# Variants of a minibinder against HisH

The target is the imidazole glycerol phosphate synthase subunit HisH from Actinomycetota.

Target sequence: MKVAVMDHSMGNLRSVAKALEAAGASVVVSADPNEISRCEGLCVPGQGIFGRCMTALGKDGLGELVSGWVEAERPYLGICLGMQILFDYGGESEVAGLGLLGGEVTRLEGEVPIPHIGWNEVEADSSSIYYYFDHSFVPRPTNEGVVTGWCEHGERFAASISSGSVTATQFHPEKSGDDGIELLKGWVGG

Starting minibinder sequence: MTFSDVRNKKEFYKFMNEKNAKVRAAATAEGKTDNEIIQAIQGHDDEFADLFVMYLEKMKAEAAQ

Predicted structure:
Amino acid sequence: MKVAVMDHSMGNLRSVAKALEAAGASVVVSADPNEISRCEGLCVPGQGIFGRCMTALGKDGLGELVSGWVEAERPYLGICLGMQILFDYGGESEVAGLGLLGGEVTRLEGEVPIPHIGWNEVEADSSSIYYYFDHSFVPRPTNEGVVTGWCEHGERFAASISSGSVTATQFHPEKSGDDGIELLKGWVGG
Amino acid sequence: MTFSDVRNKKEFYKFMNEKNAKVRAAATAEGKTDNEIIQAIQGHDDEFADLFVMYLEKMKAEAAQ
């Protein structure tokens, strides 16, 4: 699979690109909508502030490219912020997201360390796999039928989703060792 | 004993999370932001080879008891 990693200037794009290559993808890192559109899959990574990510996506029509990509049912992988932007809005900044999935992104609650950083279990069906997290906000899907994995950290939250051609994780597969690479292989080969 | 052993993976991840708790406490005491705390912890994780050796030594010591 030829995969575009969207360069919206937030996050460690090199680590994501390397992980996707290890998973068998041919990777292009780009902010050019024309170059991205010629790829077979789109990965939107990201780490940092929701509102800044949405501002970056507003440049050169990148947000509209993502929406059109998803609406055309083309393979999409969202990592951390790339998951969160799919929802209706981000709570801290009250900034509209792409609105492709119903729900909001709000700060983690409970008497636990925030940001949630480190390795934690993600429960999917009858399996449990450790992945790496580094986030303060969580998506809260209105349709829990899209949730493929759950995690507990002060509260139970959606750690991964699948909806049509969309795959997205709150955790970072590129930082999650062999299990993270296996997840990426499933998407690349999918 | 390899990293792919599920039990050893779980114990290694607990070891890493305990180390990260110490870095978080220091960063929090310095008044660092969420993103600064994340960066501080990830900077320590760049020393993975040393941390993996420390983990193996911990496992050897525990097995010797």

All structures and outcomes described here are computed predictions, plausible but not verified by measurement.

## Leu56Lys

Is the Leu56Lys variant predicted to be worse at binding the target than the starting design? No, it is predicted to be far better.

Leu56, on the binder's second helix, has no steady partner. Lysine lies against the target's Asp178 and forms a salt bridge, which leucine cannot do. Elsewhere, binder Asp45 pairs with target Lys175, and binder Phe52 settles against target Trp119 and Gly177, so the new charge pair may help seat this whole stretch of helix. Lys56 is carried forward.

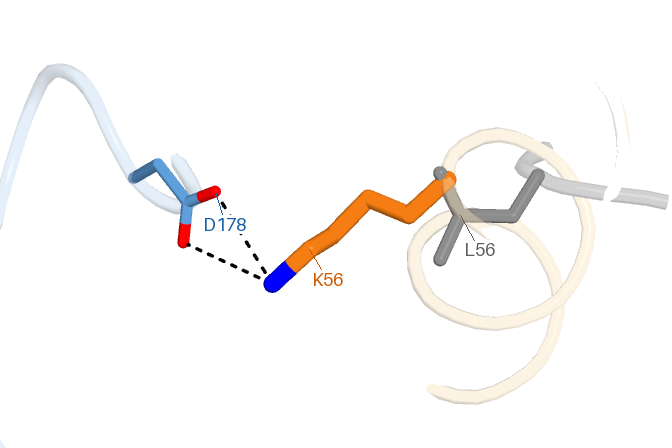
Leu56Lys beside target Asp178, with the old binder laid onto the new pose, the old side chain gray, the new one orange and the target residue blue. Here and below, any dashes link polar atoms that lie close in one sampled model; the text counts only contacts that most of the models share.

## Gln42Met

I'm tempted to drop Gln42Met from the panel. Would that mean missing a better binder? No, drop it; predicted binding declines sharply.

Gln42, on the binder's second helix, hydrogen-bonds to the target's Gln47 and Asp134. Methionine makes neither bond and only grazes target Lys175, which loses its salt bridge to binder Asp45. A nonpolar side chain seems poorly suited to this polar patch.

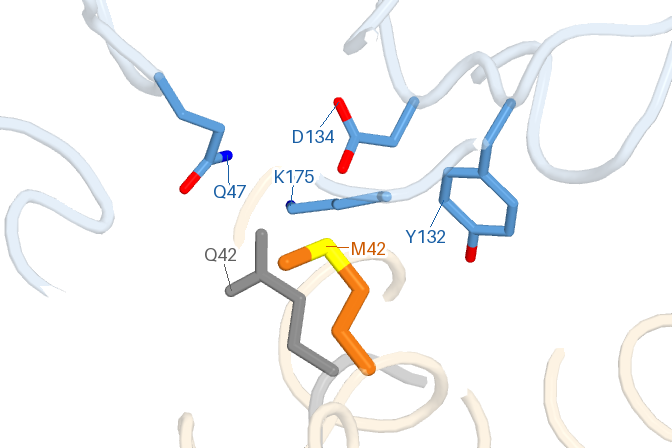
Gln42Met with target Gln47, Tyr132, Asp134 and Lys175.

## Asp45Pro

Does Asp45Pro damage binding to the target? It does; modelled binding suffers.

Proline gives up the salt bridge to target Lys175 and merely brushes target Asn12. Nearby contacts rearrange: binder Gln42 trades its usual partners for Lys175, and binder Ile37 leaves target Pro115. Proline lacks a backbone amide hydrogen, so distortion of the second helix may add to the cost of the lost charge.

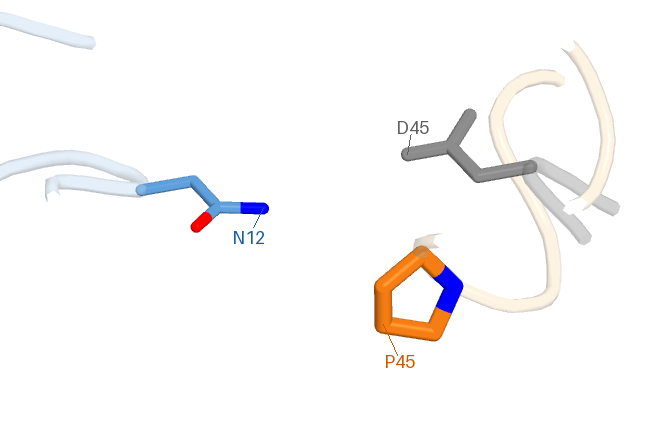
Asp45Pro near target Asn12, with the old binder laid onto the new pose.

## Ile38Trp + Lys56Asn

Is Ile38Trp + Lys56Asn expected to bind worse than the best design so far? Yes, the prediction is much worse.

On the binder's second helix, Ile38 rests against target Pro115, Ile117 and Asp134. The bulkier tryptophan adds a hydrogen bond to Asp134 but loses Pro115, while binder Gln42 loses its own bond to Asp134. Binder Asn56 keeps only a hydrogen bond to target Asp178. Crowding and the missing salt bridge could both contribute, and this variant cannot separate them.

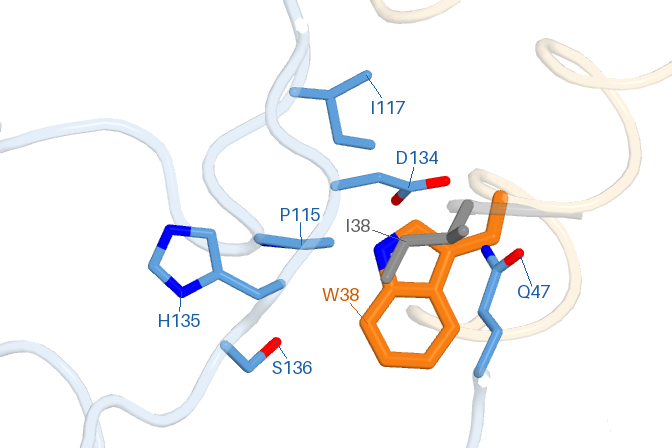
Ile38Trp with target Gln47, Pro115, Ile117, Asp134, His135 and Ser136.

## Tyr13Ile + Ile38Val

Would dropping Tyr13Ile + Ile38Val mean missing a better binder? No, drop it; computed binding declines.

Position 13, on the binder's first helix, still touches target Trp119 and Tyr130, and Val38 keeps isoleucine's partners, although neighbouring Ile37 loses target Pro115. Both new side chains are smaller and may fit less snugly, but the contacts do not show which edit is responsible.

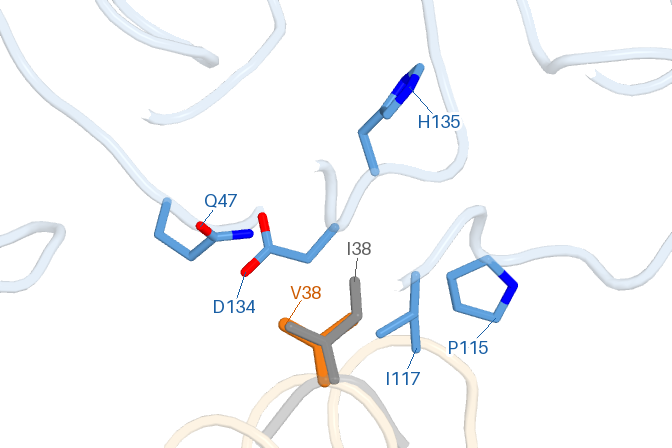
Ile38Val with target Gln47, Pro115, Ile117, Asp134 and His135.

## Ile41Val

Does Ile41Val harm binding to the target? It doesn't; predicted binding improves.

Either side chain at this second-helix position sits against target Ile117. The difference appears at binder Arg24, which gains a hydrogen bond to the backbone of target Ile114 and leans on Pro115. Removing a methyl group may let the binder settle more comfortably against that loop. Val41 joins Lys56 in the best design so far.

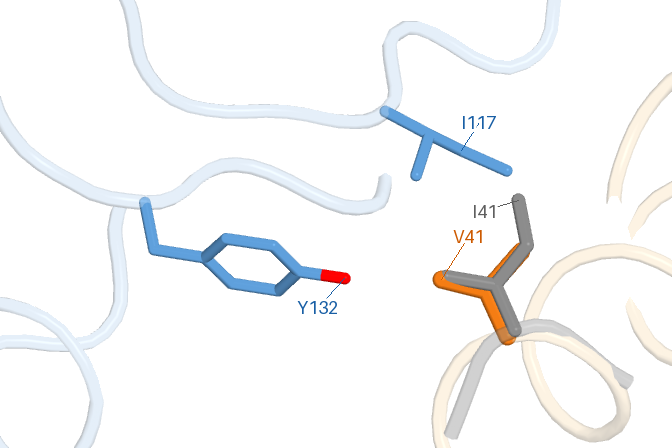
Ile41Val with target Ile117 and Tyr132.

## Met16Phe

Is the Met16Phe variant predicted to bind worse than the best design so far? Yes, it comes out worse in the model.

Met16, on the binder's first helix, lies against target Trp119. Phenylalanine keeps that contact and reaches target Tyr132 too. However, binder Phe48 loses Trp119, binder Asp45 loses its salt bridge, and binder Arg24 loses its bond to target Ile114. The rigid ring may disturb a fit that flexible methionine accommodates.

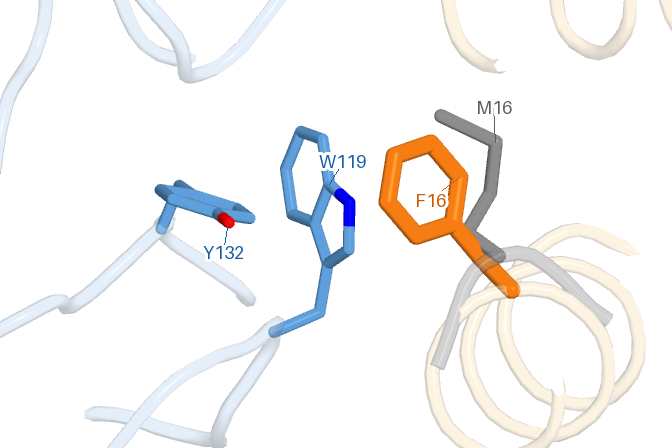
Met16Phe with target Trp119 and Tyr132.

## Ile37Val + Phe52Leu

I'm tempted to leave out Ile37Val + Phe52Leu. Would I miss a better binder? No, leave it out; predicted binding falls steeply.

Both edits lie on the second helix. Val37 still meets target Pro115, but Leu52 has no lasting contact where phenylalanine covered target Trp119, Ser176 and Gly177. The salt bridges of binder Asp45 and Lys56 also disappear. The lost ring is the likelier cause, though neither edit is tested alone.

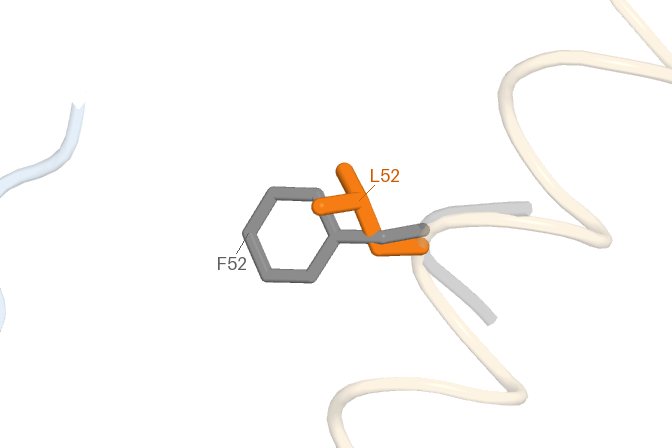
Phe52Leu, with the old binder laid onto the new pose and no target residue close enough to draw.

## Arg24Met

Does Arg24Met damage binding to the target? It does; binding is expected to suffer.

From the binder's first helix, Arg24 lies along target Pro113 and Pro115 and hydrogen-bonds to the backbone of Ile114 and Pro115. Methionine touches target Pro115 and Ile117 but cannot donate those bonds, which probably matters in this design. Binder Phe48, Phe52 and Lys56 also lose some packing.

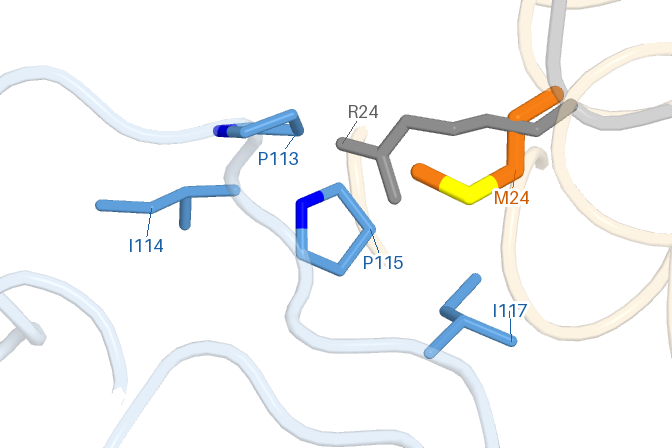
Arg24Met with target Pro113, Ile114, Pro115 and Ile117.

## Gln42Ile

Is Gln42Ile expected to bind worse than the best design so far? Yes, it is predicted to be far worse.

Isoleucine gives up the hydrogen bonds to target Gln47 and Asp134 and makes only glancing contacts. Binder Asp45 loses target Lys175, and binder Phe52 loses target Trp119. Since branched isoleucine and flexible methionine both fare badly here, missing polarity is a likelier explanation than shape.

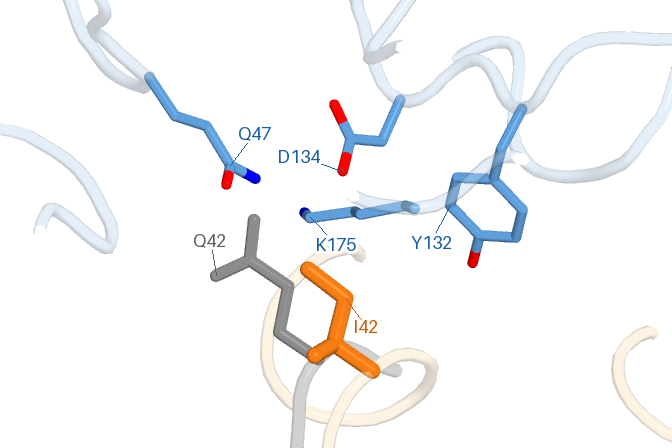
Gln42Ile with target Gln47, Tyr132, Asp134 and Lys175.

## Tyr13Asp

Would cutting Tyr13Asp from the panel mean missing a better binder? No, cut it; modelled binding declines greatly.

Aspartate still touches target Trp119 and Tyr130, but it offers these aromatic residues a small charged group in place of a broad ring. Partly shielding that charge from water is probably costly. Binder Phe48 and Phe52 both lose Trp119 as well, suggesting that Tyr13 supports a wider aromatic cluster.

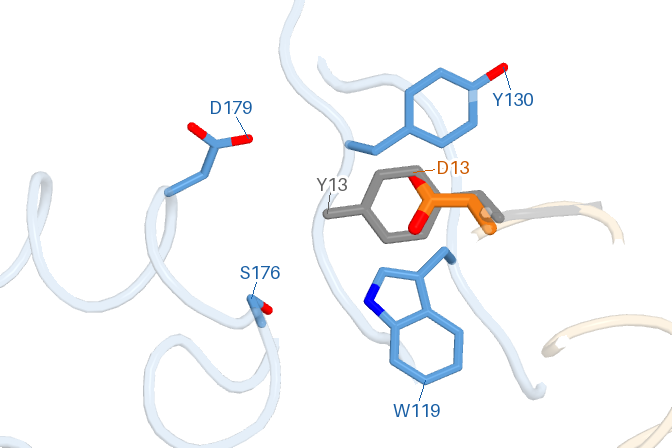
Tyr13Asp with target Trp119, Tyr130, Ser176 and Asp179.

## Asn20Val + Phe52Tyr

Does Asn20Val + Phe52Tyr weaken binding to the target? It doesn't; computed binding improves.

On the binder's first helix, Asn20 only skims the target, whereas valine makes a nonpolar contact with target Ile117. Binder Tyr52 leaves target Trp119 and Ser176, keeps Gly177, and lies against Asp178, whose backbone it hydrogen-bonds. Either edit, or both, could supply the gain. Meanwhile, binder Arg24 loses its bond to target Ile114 and its packing against Pro115. Both edits are carried forward with Val41 and Lys56.

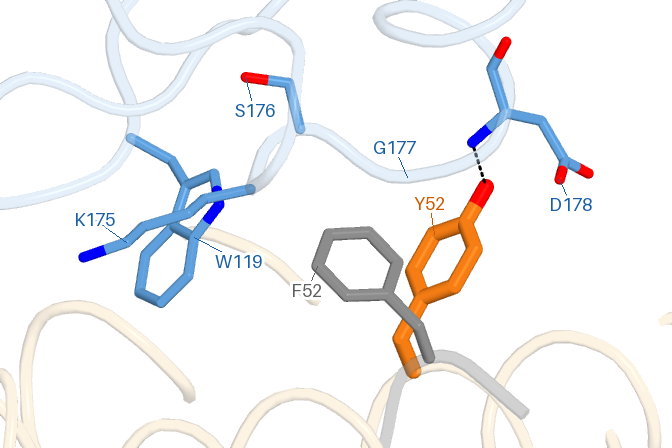
Phe52Tyr with target Trp119, Lys175, Ser176, Gly177 and Asp178.

## Gln42Ser

Is the Gln42Ser variant predicted to bind worse than the best design so far? No, the predictions are roughly equivalent.

Serine loses the bonds to target Gln47 and Asp134 but forms one to Lys175, and binder Ile38 picks up contact with Gln47. Unlike methionine and isoleucine, serine remains a hydrogen-bonding partner for this patch, which may explain why it is tolerated. Gln42 stays.

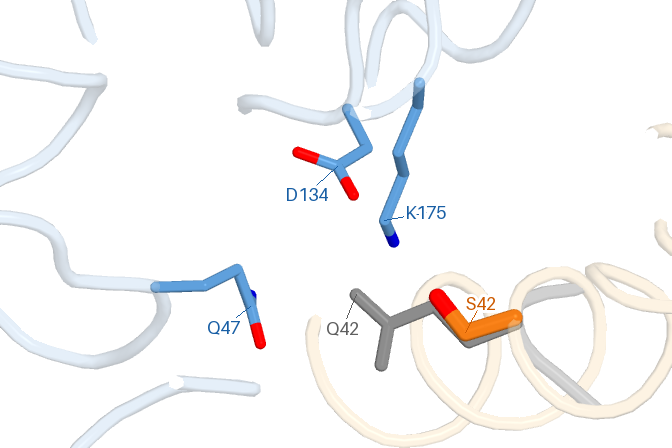
Gln42Ser with target Gln47, Asp134 and Lys175.

## Phe48Tyr

I'm tempted to drop Phe48Tyr. Would that mean missing a better binder? No, it is predicted to bind about the same.

Both rings rest on target Trp119 from the binder's second helix. The added hydroxyl finds no hydrogen-bond partner on the target, so the ring itself appears to do the work here. Phe48 is retained.

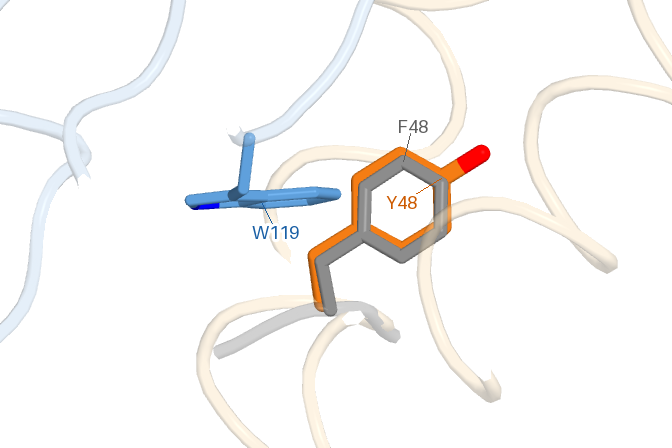
Phe48Tyr with target Trp119.

## Lys9Glu + Asp34Glu

Does Lys9Glu + Asp34Glu damage binding to the target? It doesn't; modelled binding is essentially stable.

On the binder's second helix, Glu34 preserves aspartate's salt bridge to target Arg107, contact with Pro115 and hydrogen bond to Ser136. On the first helix, Glu9 still touches target Tyr130 but replaces a salt bridge to Asp179 with a close like charge. The contacts do not explain why this costs so little. Neither edit is kept.

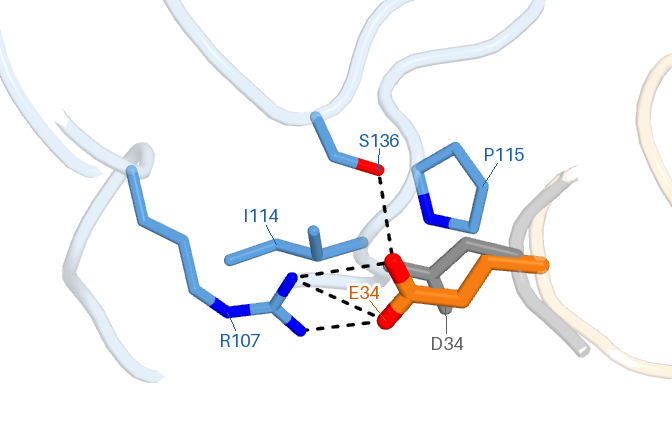
Asp34Glu with target Arg107, Ile114, Pro115 and Ser136.

## Arg24Val

Is Arg24Val expected to bind worse than the best design so far? No, it is predicted to be about equal.

Valine gives up the contact with target Pro113 and the bond to the Pro115 backbone, and scarcely reaches Ile117. Arginine has fewer contacts in this design than when Arg24Met is tried alone, so there may be less to lose. Arg24 remains.

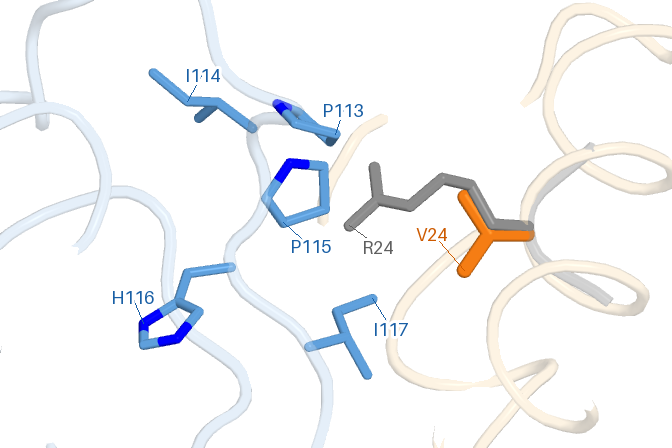
Arg24Val with target Pro113, Ile114, Pro115, His116 and Ile117.

## Gln42Asn

Would setting Gln42Asn aside mean missing a better binder? No, its computed binding is much the same.

The shorter amide keeps the hydrogen bond to target Asp134 and exchanges target Gln47 for Tyr132. As with serine, hydrogen bonding within this patch seems to matter more than the exact partner. The edit is not carried forward.

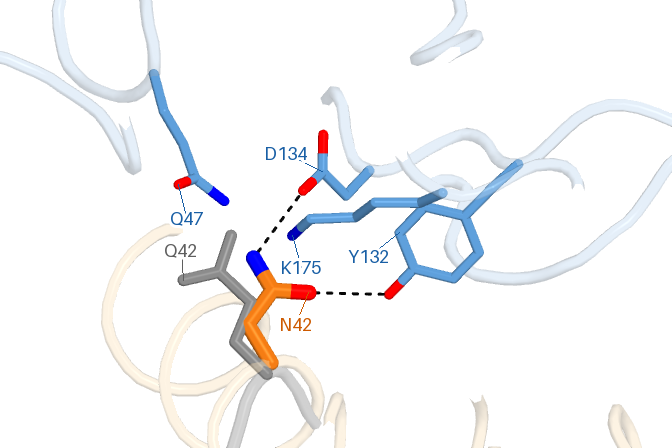
Gln42Asn with target Gln47, Tyr132, Asp134 and Lys175.

## Arg24Met + Asn35Asp

Does Arg24Met + Asn35Asp harm binding to the target? It doesn't; predicted binding holds about steady.

Methionine trades arginine's backbone bond and its contact with target Pro113 for packing against Pro115 and Ile117. Position 35, on the binder's second helix, only brushes target Gly48 and Ile49 after the edit. Arginine's reduced role may explain the contrast with Arg24Met alone, but compensation by Asp35 cannot be excluded. Neither edit is adopted.

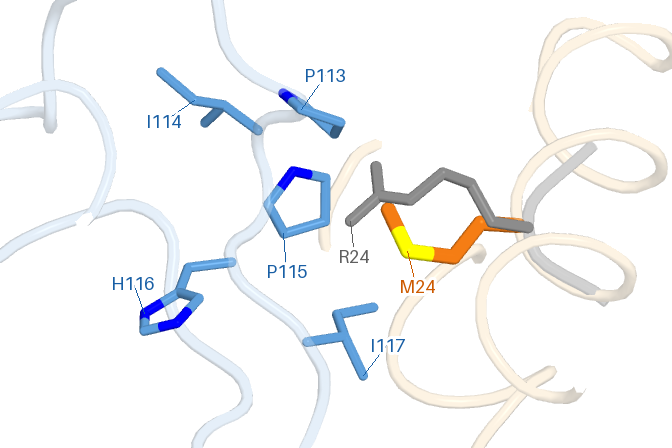
Arg24Met with target Pro113, Ile114, Pro115, His116 and Ile117.

## The final design

The best design overall carries Asn20Val + Ile41Val + Phe52Tyr + Leu56Lys. It is predicted to bind far better than the start, and its interface is modelled with confidence.

Final sequence: MTFSDVRNKKEFYKFMNEKVAKVRAAATAEGKTDNEIIQAVQGHDDEFADLYVMYKEKMKAEAAQ

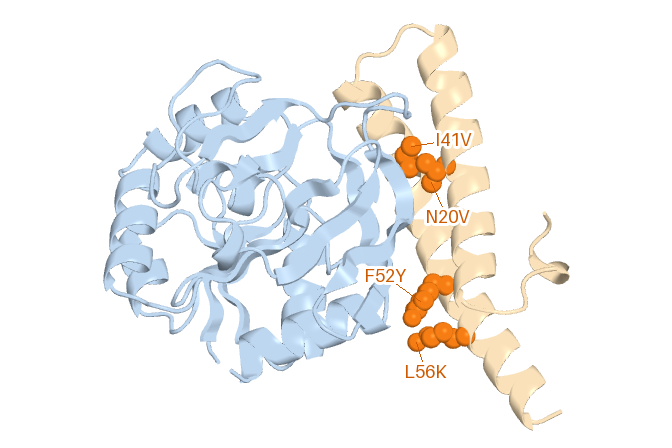
The whole final complex, with the target pale blue, the binder pale orange and the side chains that differ from the start as orange spheres.

## What this target wants from a binder

The predictions favor a nonpolar centre over the target's Pro115, Ile117, Trp119 and Tyr130. The binder supplies aromatic rings at 13 and 48, flexible methionine at 16, isoleucines at 37 and 38, and compact valines at 20 and 41.

Around that centre, they favor matched polar partners. Binder Lys56 pairs with target Asp178, binder Asp45 with target Lys175, and an acidic residue at binder position 34 with target Arg107. Binder position 42 calls for a hydrogen-bonding side chain such as glutamine, asparagine or serine. Position 52 appears to suit an aromatic ring, with tyrosine also reaching the target's backbone. In the final design, binder positions 9, 24 and 35 seem more forgiving.

Within the binder, the predictions argue against nonpolar residues at 42, proline at 45, aspartate at 13 and phenylalanine at 16. With less certainty, because these edits come in pairs, they also discourage resizing Ile38, replacing the rings at 13 or 52 with aliphatic side chains, and giving up the positive charge at 56.